Fitting a nanobody to the helices of a bacterial orphan protein

This site poses a problem of mixed chemistry. Its helices display leucines, a valine and tyrosines, which favor being covered, close beside glutamates, an aspartate, an arginine and a lysine, which favor water or a polar partner. A binder has to bury the first kind without stranding the second.

The target is an orphan protein from bacteria: MEMKDICPCVNLDCPNHGKCENCTSRHLNKGSLNYCAFYTVLPQLQEAVNASPESPAARKLAAMIETRLETYDKLMAKHGLTKQGQALLLKKVAGFSDY

The starting nanobody is: QVQLVESGGGSVQPGGSLRLSCVVSGYSISTYNNGWFRQVPGKGLEWVSGINRYLGLAYYADSVKGRFTISQDNAKNTVYLQMNSLKPEDTAMYYCAASKRFLFSSSSFDYWGKGTQVTVSS

Folding the sequences together gives this model.
């Protein structure tokens, strides 16, 4: 089983899809999280904004997260992906690593 | 037409349990963040629990962690709040609510039920 077969990134048109070295390098240059990393930390991001949801910092962070999630939703629809299918890929990726 | 209808409130003794239900019509609960808020007379709304729509993970206010469990049944379009080990300070009007926003703040929620009363007293 190769990473390209279980890559949970919803951007299937990305030339780096399943090519983790290239994907990681690109996102380090951009200062952004790739989708697998973003999805992994999303629970902690929710907890962070819930701690002080009226604060300007929480509102700004939530808006940035929502912008990324809107793109995620569009890519899901574009490629006919389902939440169930993506959950399965994330489970397989977690089982691929022993950390 | 959007409608959120809570039920399952009532009076119980301390240590008792209640299960609140919120039956939703007019939209699919799977497309919203769903949550429960409560209000004690003379105080503002307090967030109790929520489920985000992206991962379906449950979140809780510190005051209810370990005692309350939020869940939802997408086929029945219903949100639940199982309340165990109830305390007098849990006495409040409980509201279900829905939002597209990532924040679990009352100002971020778009749709609200009319509430169901929970009273915990000897």
């Amino acid at each position: 089983m190769e990473m390209k077969d279980i890559c949970p990134c919803v951007n299937l048109d990305c030339p780096n899809h399943g090519k983790c070295e290239n994907c990681t390098s690109r996102h380090l240059n951009k200062g952004s999280l790739n989708y697998c990393a973003f999805y992994t930390v999303l629970p902690q991001l929710q907890e962070a904004v819930n701690a002080s949801p009226e604060s300007p910092a929480a509102r700004k962070l939530a808006a940035m997260i929502e912008t990324r999630l809107e793109t995620y939703d569009k890519l899901m629809a574009k490629h006919g992906l389902t939440k169930q299918g993506q959950a399965l890929l994330l489970k397989k990726v977690a089982g691929f690593s022993d950390y | 037409q959007v409608q959120l209808v809570e039920s399952g409130g009532g009076s119980v003794q301390p240590g008792g349990s209640l299960r609140l239900s919120c039956v939703v019509s007019g939209y699919s609960i799977s497309t919203y963040n769903n949550g429960w808020f409560r209000q004690v007379p003379g105080k503002g709304l307090e967030w109790v629990s929520g489920i985000n729509r992206y991962l379906g993970l449950a979140y809780y206010a510190d005051s209810v962690k370990g005692r309350f469990t939020i869940s939802q049944d997408n086929a029945k379009n219903t949100v639940y709040l199982q309340m165990n080990s109830l305390k007098p300070e849990d006495t409040a009007m409980y509201y279900c609510a829905a939002s597209k926003r990532f924040l679990f703040s009352s100002s971020s929620f778009d749709y609200w039920g009319k509430g169901t009363q929970v009273t915990v007293s000897s």

All structures and outcomes here come from a predictive model, and real binding may differ. Residues are numbered sequentially along each chain, without an antibody numbering scheme. Every edit is to the nanobody, and each mutant is compared with the current lead, initially the starting design.

1. With phenylalanine in place of Tyr59 in CDR2, the predicted effect is neutral. Either ring rests against the target's Gln46 and Glu47, so the hydroxyl appears to add little. The starting design remains the current lead.

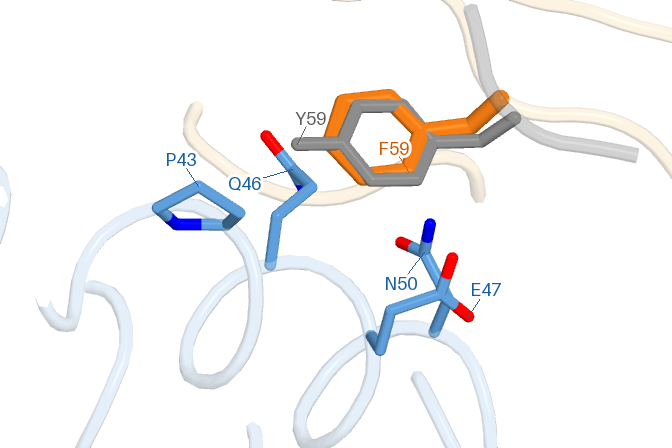
Phenylalanine in place of Tyr59 near target Pro43, Gln46, Glu47 and Asn50, with the old side chain gray, the new one orange and target residues blue. In every panel, a dashed line is a polar contact in that particular model; the text counts only contacts that most of the models share.

2. Asparagine in place of Phe102, leucine in place of Phe104 and alanine in place of Ser107, all in CDR3, give a far poorer predicted binder that the model cannot place reliably. Phe102 normally lies among the target's Leu42, Leu45, Val49, Ile65 and Leu69. Small, polar asparagine seems ill suited there, though any of the edits could contribute.

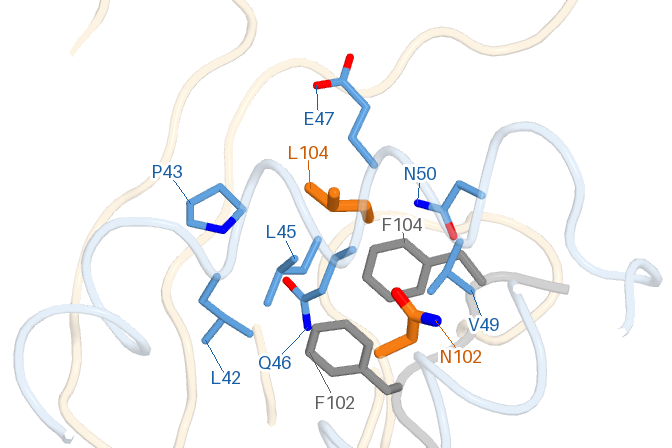
Asparagine in place of Phe102 and leucine in place of Phe104, with target Leu42, Leu45, Gln46, Val49 and Asn50.

3. Tyrosine in place of Leu57 in CDR2 comes out level in the prediction and is not kept. Both side chains lean on the target's Pro43, and the larger ring finds no further partner.

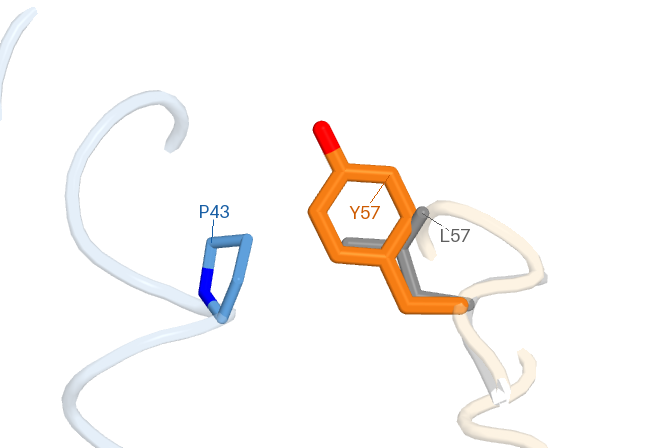
Tyrosine in place of Leu57, beside target Pro43.

4. Aspartate in place of Ser105 in CDR3 leaves predicted binding about unchanged and is set aside. Serine hydrogen-bonds to the target's Glu54. Aspartate forms a salt bridge with target Arg59 but brings its negative charge close to Glu54, so attraction and repulsion may cancel.

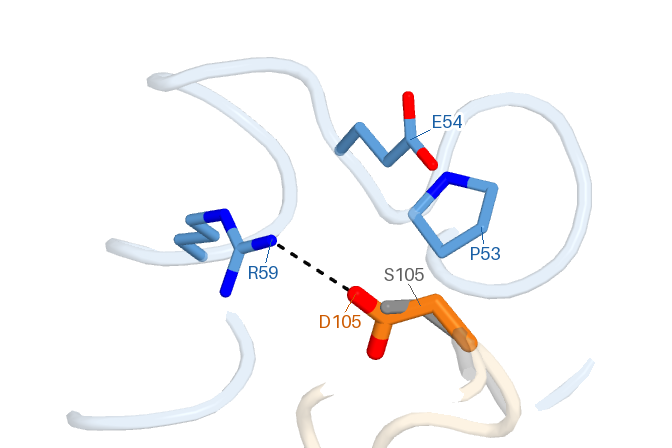
Aspartate in place of Ser105, with target Pro53, Glu54 and Arg59.

5. For glycine in place of both Ser105 and Ser107, the predicted effect is negative, and the binding pose becomes uncertain. The edits remove the side chain that meets target Pro53 and Glu54, along with one that only grazes the target. Glycine's flexibility may also loosen CDR3.

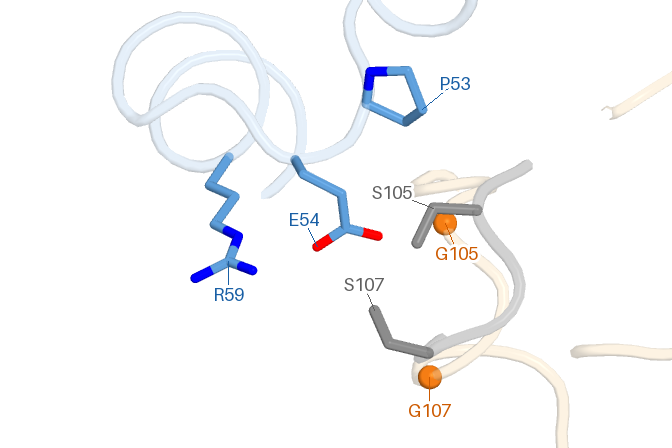
Glycine in place of Ser105 and Ser107, with target Pro53, Glu54 and Arg59.

6. Leucine in place of Gly56 in CDR2 and glycine in place of Arg101 in CDR3 finish even with the current lead in the prediction, and neither is kept. The leucine merely brushes target Lys83, while the arginine's salt bridge to target Glu66 disappears. That bridge may be worth little, as is common for ion pairs exposed to water, although other changes could mask its loss.

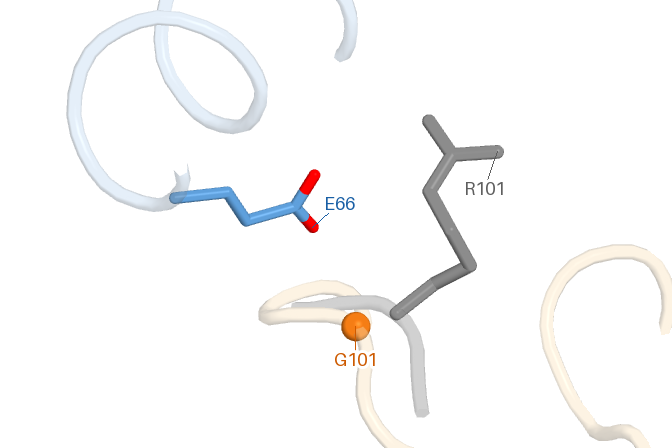
Glycine in place of Arg101, beside target Glu66.

7. Tyrosine in place of Arg53, isoleucine in place of Leu55 and phenylalanine in place of Tyr59 come out ahead in the prediction, making this CDR2 mutant the current lead. Position 53 trades a salt bridge with target Asp73 for a hydrogen bond and now lies against target Lys83. Ile55 keeps leucine's hold on target Tyr39, Leu42 and Pro43, and Phe59 also reaches Pro43. Phe59 was neutral alone, so the gain probably involves the other edits or the combination.

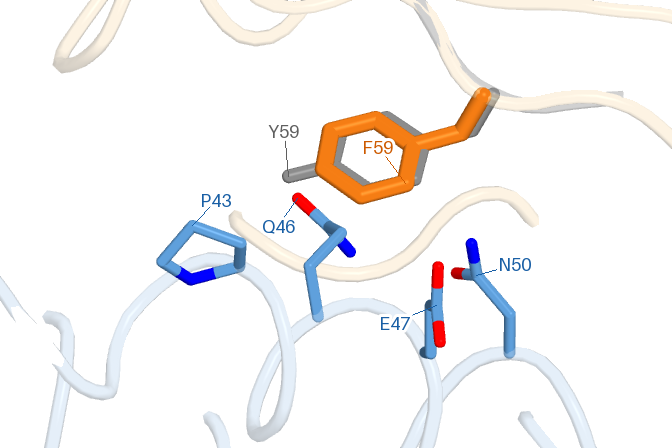
Phenylalanine in place of Tyr59, with target Pro43, Gln46, Glu47 and Asn50.

8. Arginine in place of Tyr54 in CDR2 makes a better predicted binder and takes over as the current lead. It keeps the contact with target Leu69 and adds a salt bridge to target Asp73, which loses its hydrogen bond with the nanobody's Tyr53. Giving that carboxylate a charged partner plausibly helps in this arrangement.

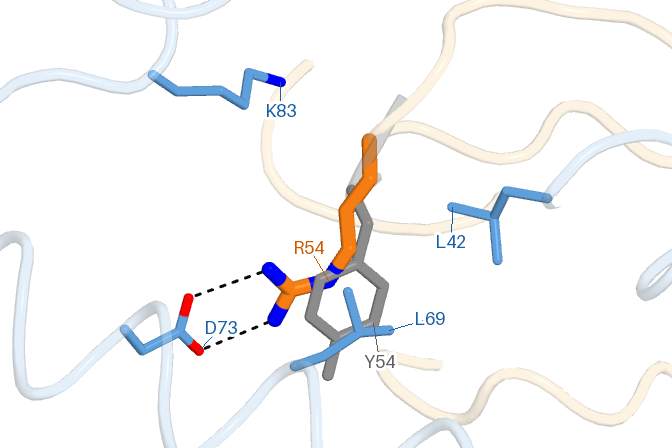
Arginine in place of Tyr54, with target Leu42, Leu69, Asp73 and Lys83.

9. Leucine in place of Phe102 falls far behind in the prediction. The backbone hydrogen bonds to target Gln46 and Glu66 survive, but the side chain no longer reaches target Leu42 and Leu45. Being hydrophobic is apparently not enough, and the pocket seems to need the length and breadth of the ring.

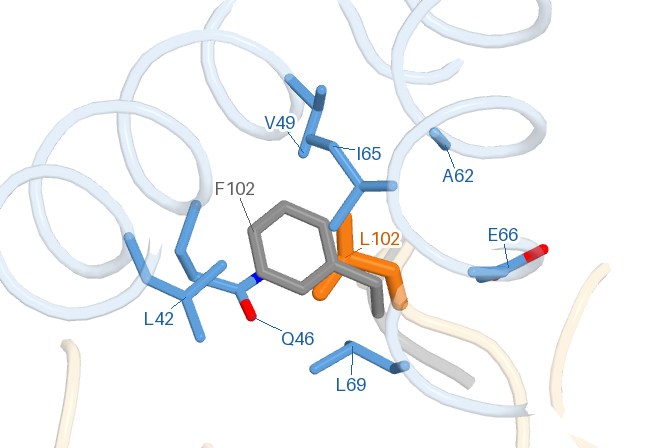
Leucine in place of Phe102, among target Leu42, Gln46, Val49, Ala62, Ile65 and Glu66.

10. With tyrosine in place of Arg54 and threonine in place of Ser105, the predicted effect is positive, and both edits enter the current lead. Tyr54 gives up the salt bridge but nestles among target Tyr35, Tyr39, Leu42, Leu69, Tyr72, Met76 and Lys83, hydrogen-bonding to Tyr35. The nanobody's Tyr53 regains its bond to target Asp73, while Thr105 rests on target Pro53 and lacks serine's bond to target Glu54. Only Thr105 distinguishes this sequence from mutant 7, so it appears to help, though the contacts do not explain why Tyr54 now sits so differently.

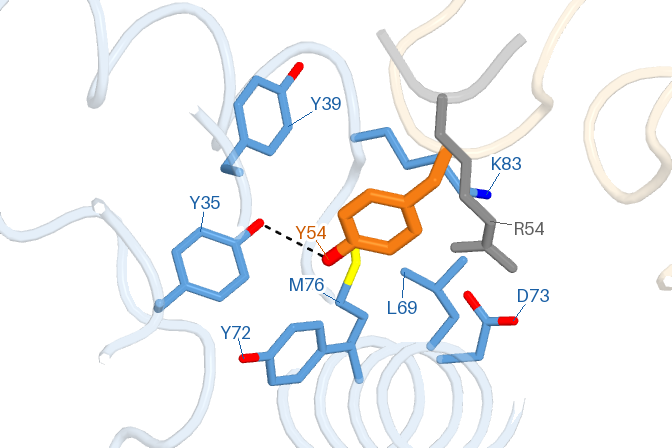
Tyrosine in place of Arg54, among target Tyr35, Tyr39, Leu69, Tyr72, Asp73, Met76 and Lys83.

11. Tyrosine in place of Phe104 is a much poorer predicted binder. The ring still meets target Gln46 and adds Asn50, but the nanobody's Tyr54 loses packing against target Tyr35, and its Leu103 leaves target Val49. The hydroxyl may nudge the whole pose, though these shifts hardly account for so large a drop.

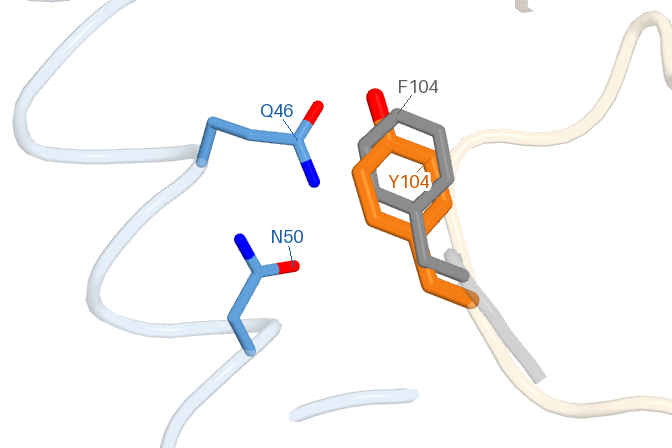
Tyrosine in place of Phe104, with target Gln46 and Asn50.

12. The predicted effect of tyrosine in place of Phe102 is strongly negative, and no dependable pose emerges. Phenylalanine fits among nonpolar target side chains such as Leu42, Leu45 and Ile65, which probably offer an added hydroxyl neither room nor a partner.

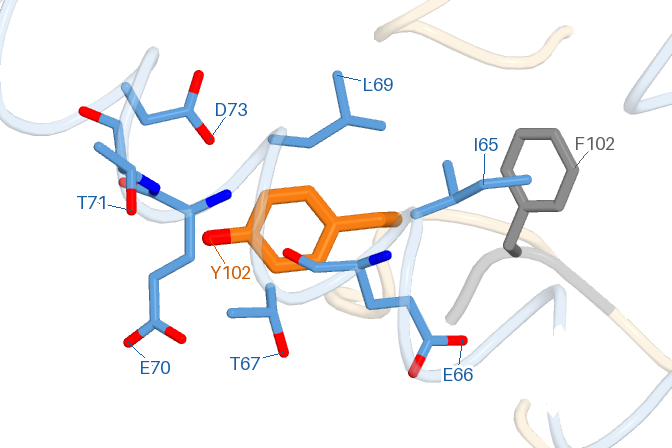
Tyrosine in place of Phe102, overlaid on the earlier design's pose, with target Ile65, Glu66, Leu69 and Glu70.

13. Tyrosine in place of Leu103 in CDR3 comes out behind in the prediction. It retains target Arg59 and Ala62 but loses Val49 and Pro53, and the neighboring Phe102 loses its packing on target Leu42, Leu45 and Gln46. The bulkier side chain seems to shift the loop out of its seat.

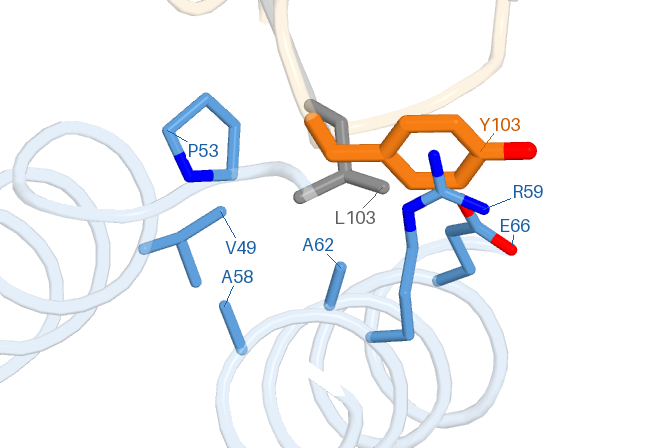
Tyrosine in place of Leu103, with target Val49, Pro53, Ala58, Arg59 and Ala62.

14. Threonine in place of Tyr53 yields a far poorer predicted binder, with an uncertain pose. Tyrosine hydrogen-bonds to target Asp73 and lies against Lys83. Threonine also has a hydroxyl but probably lacks the reach that both tyrosine and the original arginine provide.

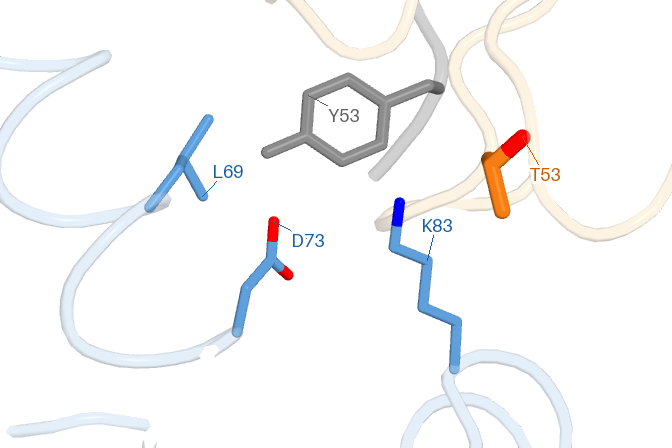
Threonine in place of Tyr53, with target Leu69, Asp73 and Lys83.

15. Methionine in place of Tyr54, leucine in place of Ile55 and asparagine in place of Leu57 land far behind in the prediction. Met54 loses target Tyr35, Leu42, Tyr72 and Met76, Asn57 scarcely reaches target Pro43, and the nanobody's Tyr53 lets go of target Asp73. Leu55 keeps isoleucine's contacts, so thinner packing at the other two positions is the likelier cause, though neither is isolated.

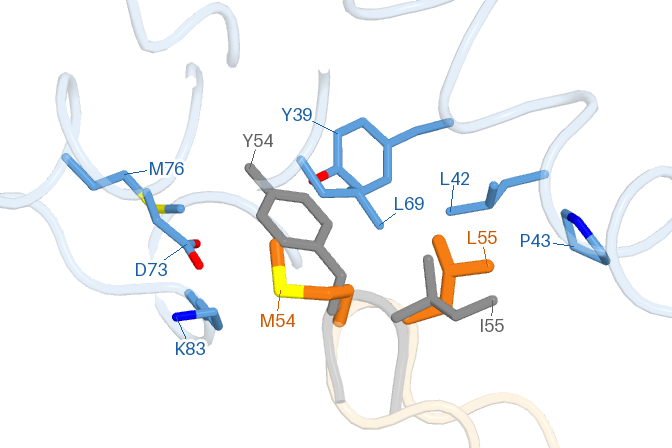
Methionine in place of Tyr54 and leucine in place of Ile55, with target Tyr39, Leu42, Pro43, Leu69, Met76 and Lys83.

16. For aspartate in place of Asn52 in CDR2, tyrosine in place of Leu57 and leucine in place of Phe102, the predicted effect is heavily negative. Asp52 lacks asparagine's hydrogen bond to target Gln46, Tyr57 stays on target Pro43, and Leu102 misses target Leu42, Leu45 and Val49. Leu102 alone was very costly in mutant 9 and could explain this result, leaving the aspartate's share unknown.

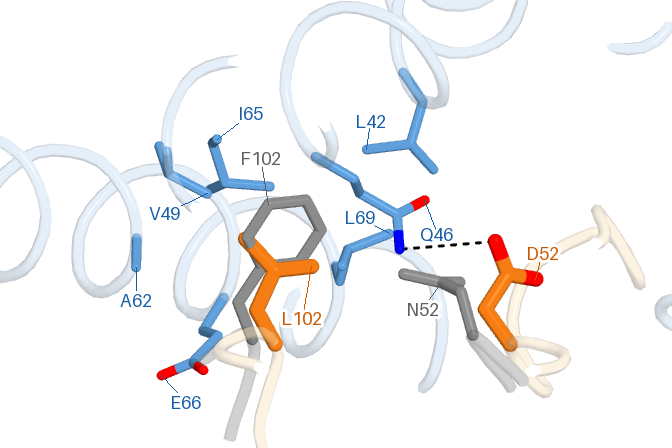
Leucine in place of Phe102 and aspartate in place of Asn52, with target Leu42, Gln46, Val49, Ile65 and Glu66.

17. Phenylalanine in place of Tyr54 is a better predicted binder and becomes the current lead. The hydrogen bond to target Tyr35 goes, yet the ring keeps all its packing partners, including target Tyr39, Leu69, Tyr72 and Met76. In this largely nonpolar pocket, that bond may not have repaid the cost of stripping water from the hydroxyl.

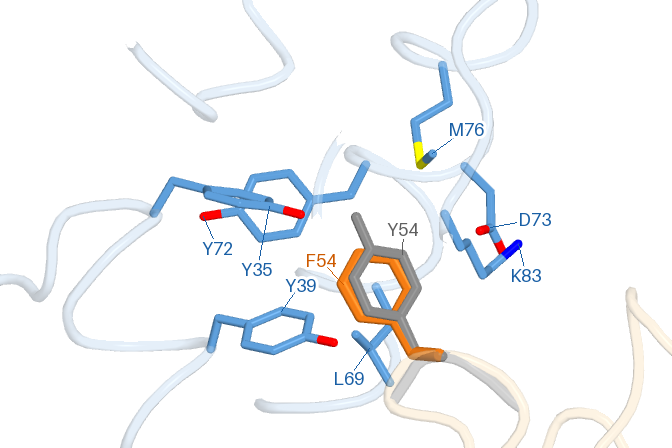
Phenylalanine in place of Tyr54, among target Tyr35, Tyr39, Leu69, Tyr72, Met76 and Lys83.

18. Tyrosine in place of both Ile55 and Leu57, with alanine in place of Phe59, trails the current lead by a wide margin in the prediction. The tyrosines keep the old contacts, and Tyr55 adds a hydrogen bond to target Gln46, but Ala59 leaves target Pro43, Gln46 and Glu47 without that position's ring. Tyr57 was harmless alone in the starting design, so lost packing at 59 or crowding at 55 is more suspect.

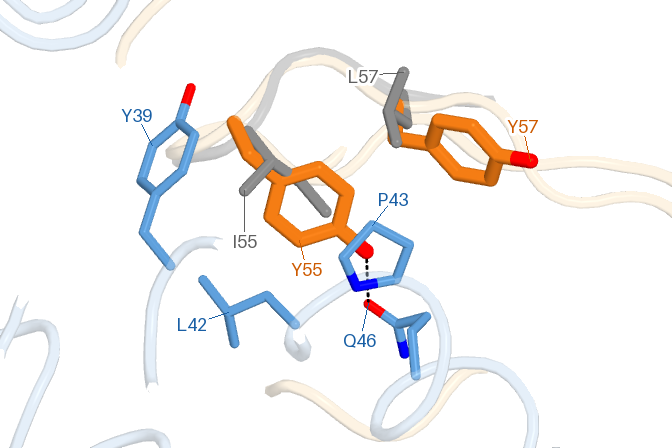
Tyrosine in place of Ile55 and Leu57, with target Tyr39, Leu42, Pro43 and Gln46.

19. Serine in place of Phe102 comes out far behind in the prediction, and the model finds no convincing placement. So small and polar a side chain would presumably leave the pocket lined by target Leu45, Val49, Ala62 and Ile65 unfilled.

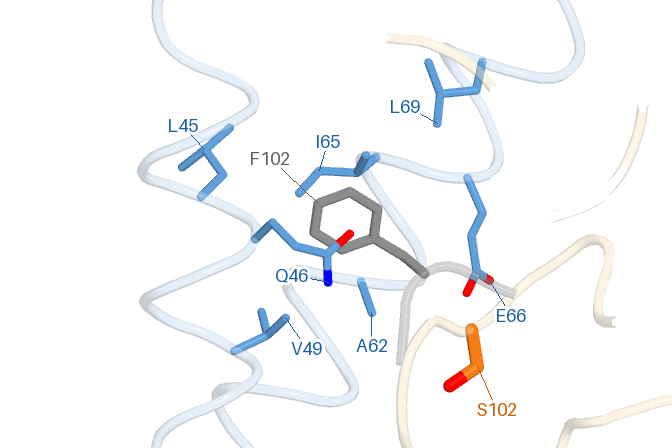
Serine in place of Phe102, overlaid on the earlier design's pose, with target Leu45, Val49, Ala62, Ile65 and Leu69.

The best design overall is mutant 17, which carries Tyr53, Phe54, Ile55, Phe59 and Thr105. It is a far better predicted binder than the start, and its interface is modelled with confidence.

Its sequence is: QVQLVESGGGSVQPGGSLRLSCVVSGYSISTYNNGWFRQVPGKGLEWVSGINYFIGLAFYADSVKGRFTISQDNAKNTVYLQMNSLKPEDTAMYYCAASKRFLFTSSSFDYWGKGTQVTVSS

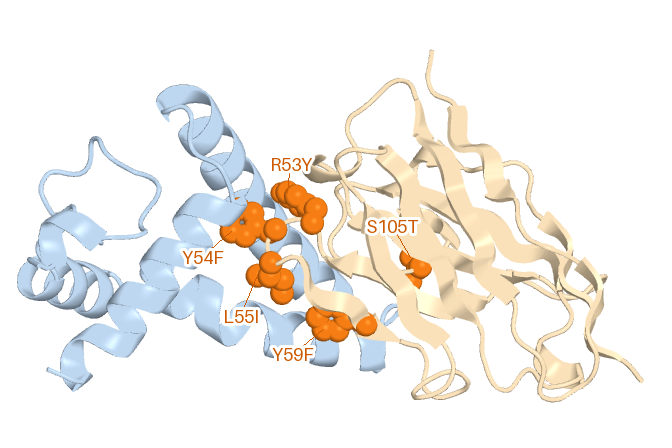
The final complex, with the target pale blue, the nanobody pale orange and side chains that differ from the start as orange spheres.

For this target, the predictions favor two phenylalanines as anchors. The nanobody's Phe102 fills the pocket around target Leu42, Leu45, Val49 and Ile65, with its backbone bonded to Gln46 and Glu66. Its Phe54 sits among target Tyr35, Tyr39, Leu69, Tyr72 and Met76. Beside that ring, position 53 seems to need a long side chain with a polar tip, such as tyrosine, to reach target Asp73.

Around these anchors, the favored designs have aliphatic side chains at nanobody positions 55 and 103, leucine at 57, aromatic rings at 59 and 104, and threonine at 105 against target Pro53. Salt bridges appear less dependable than close packing. The predictions argue against smaller or polar residues at 102, tyrosine at 102, 103 or 104, a short side chain at 53, and paired glycines at 105 and 107.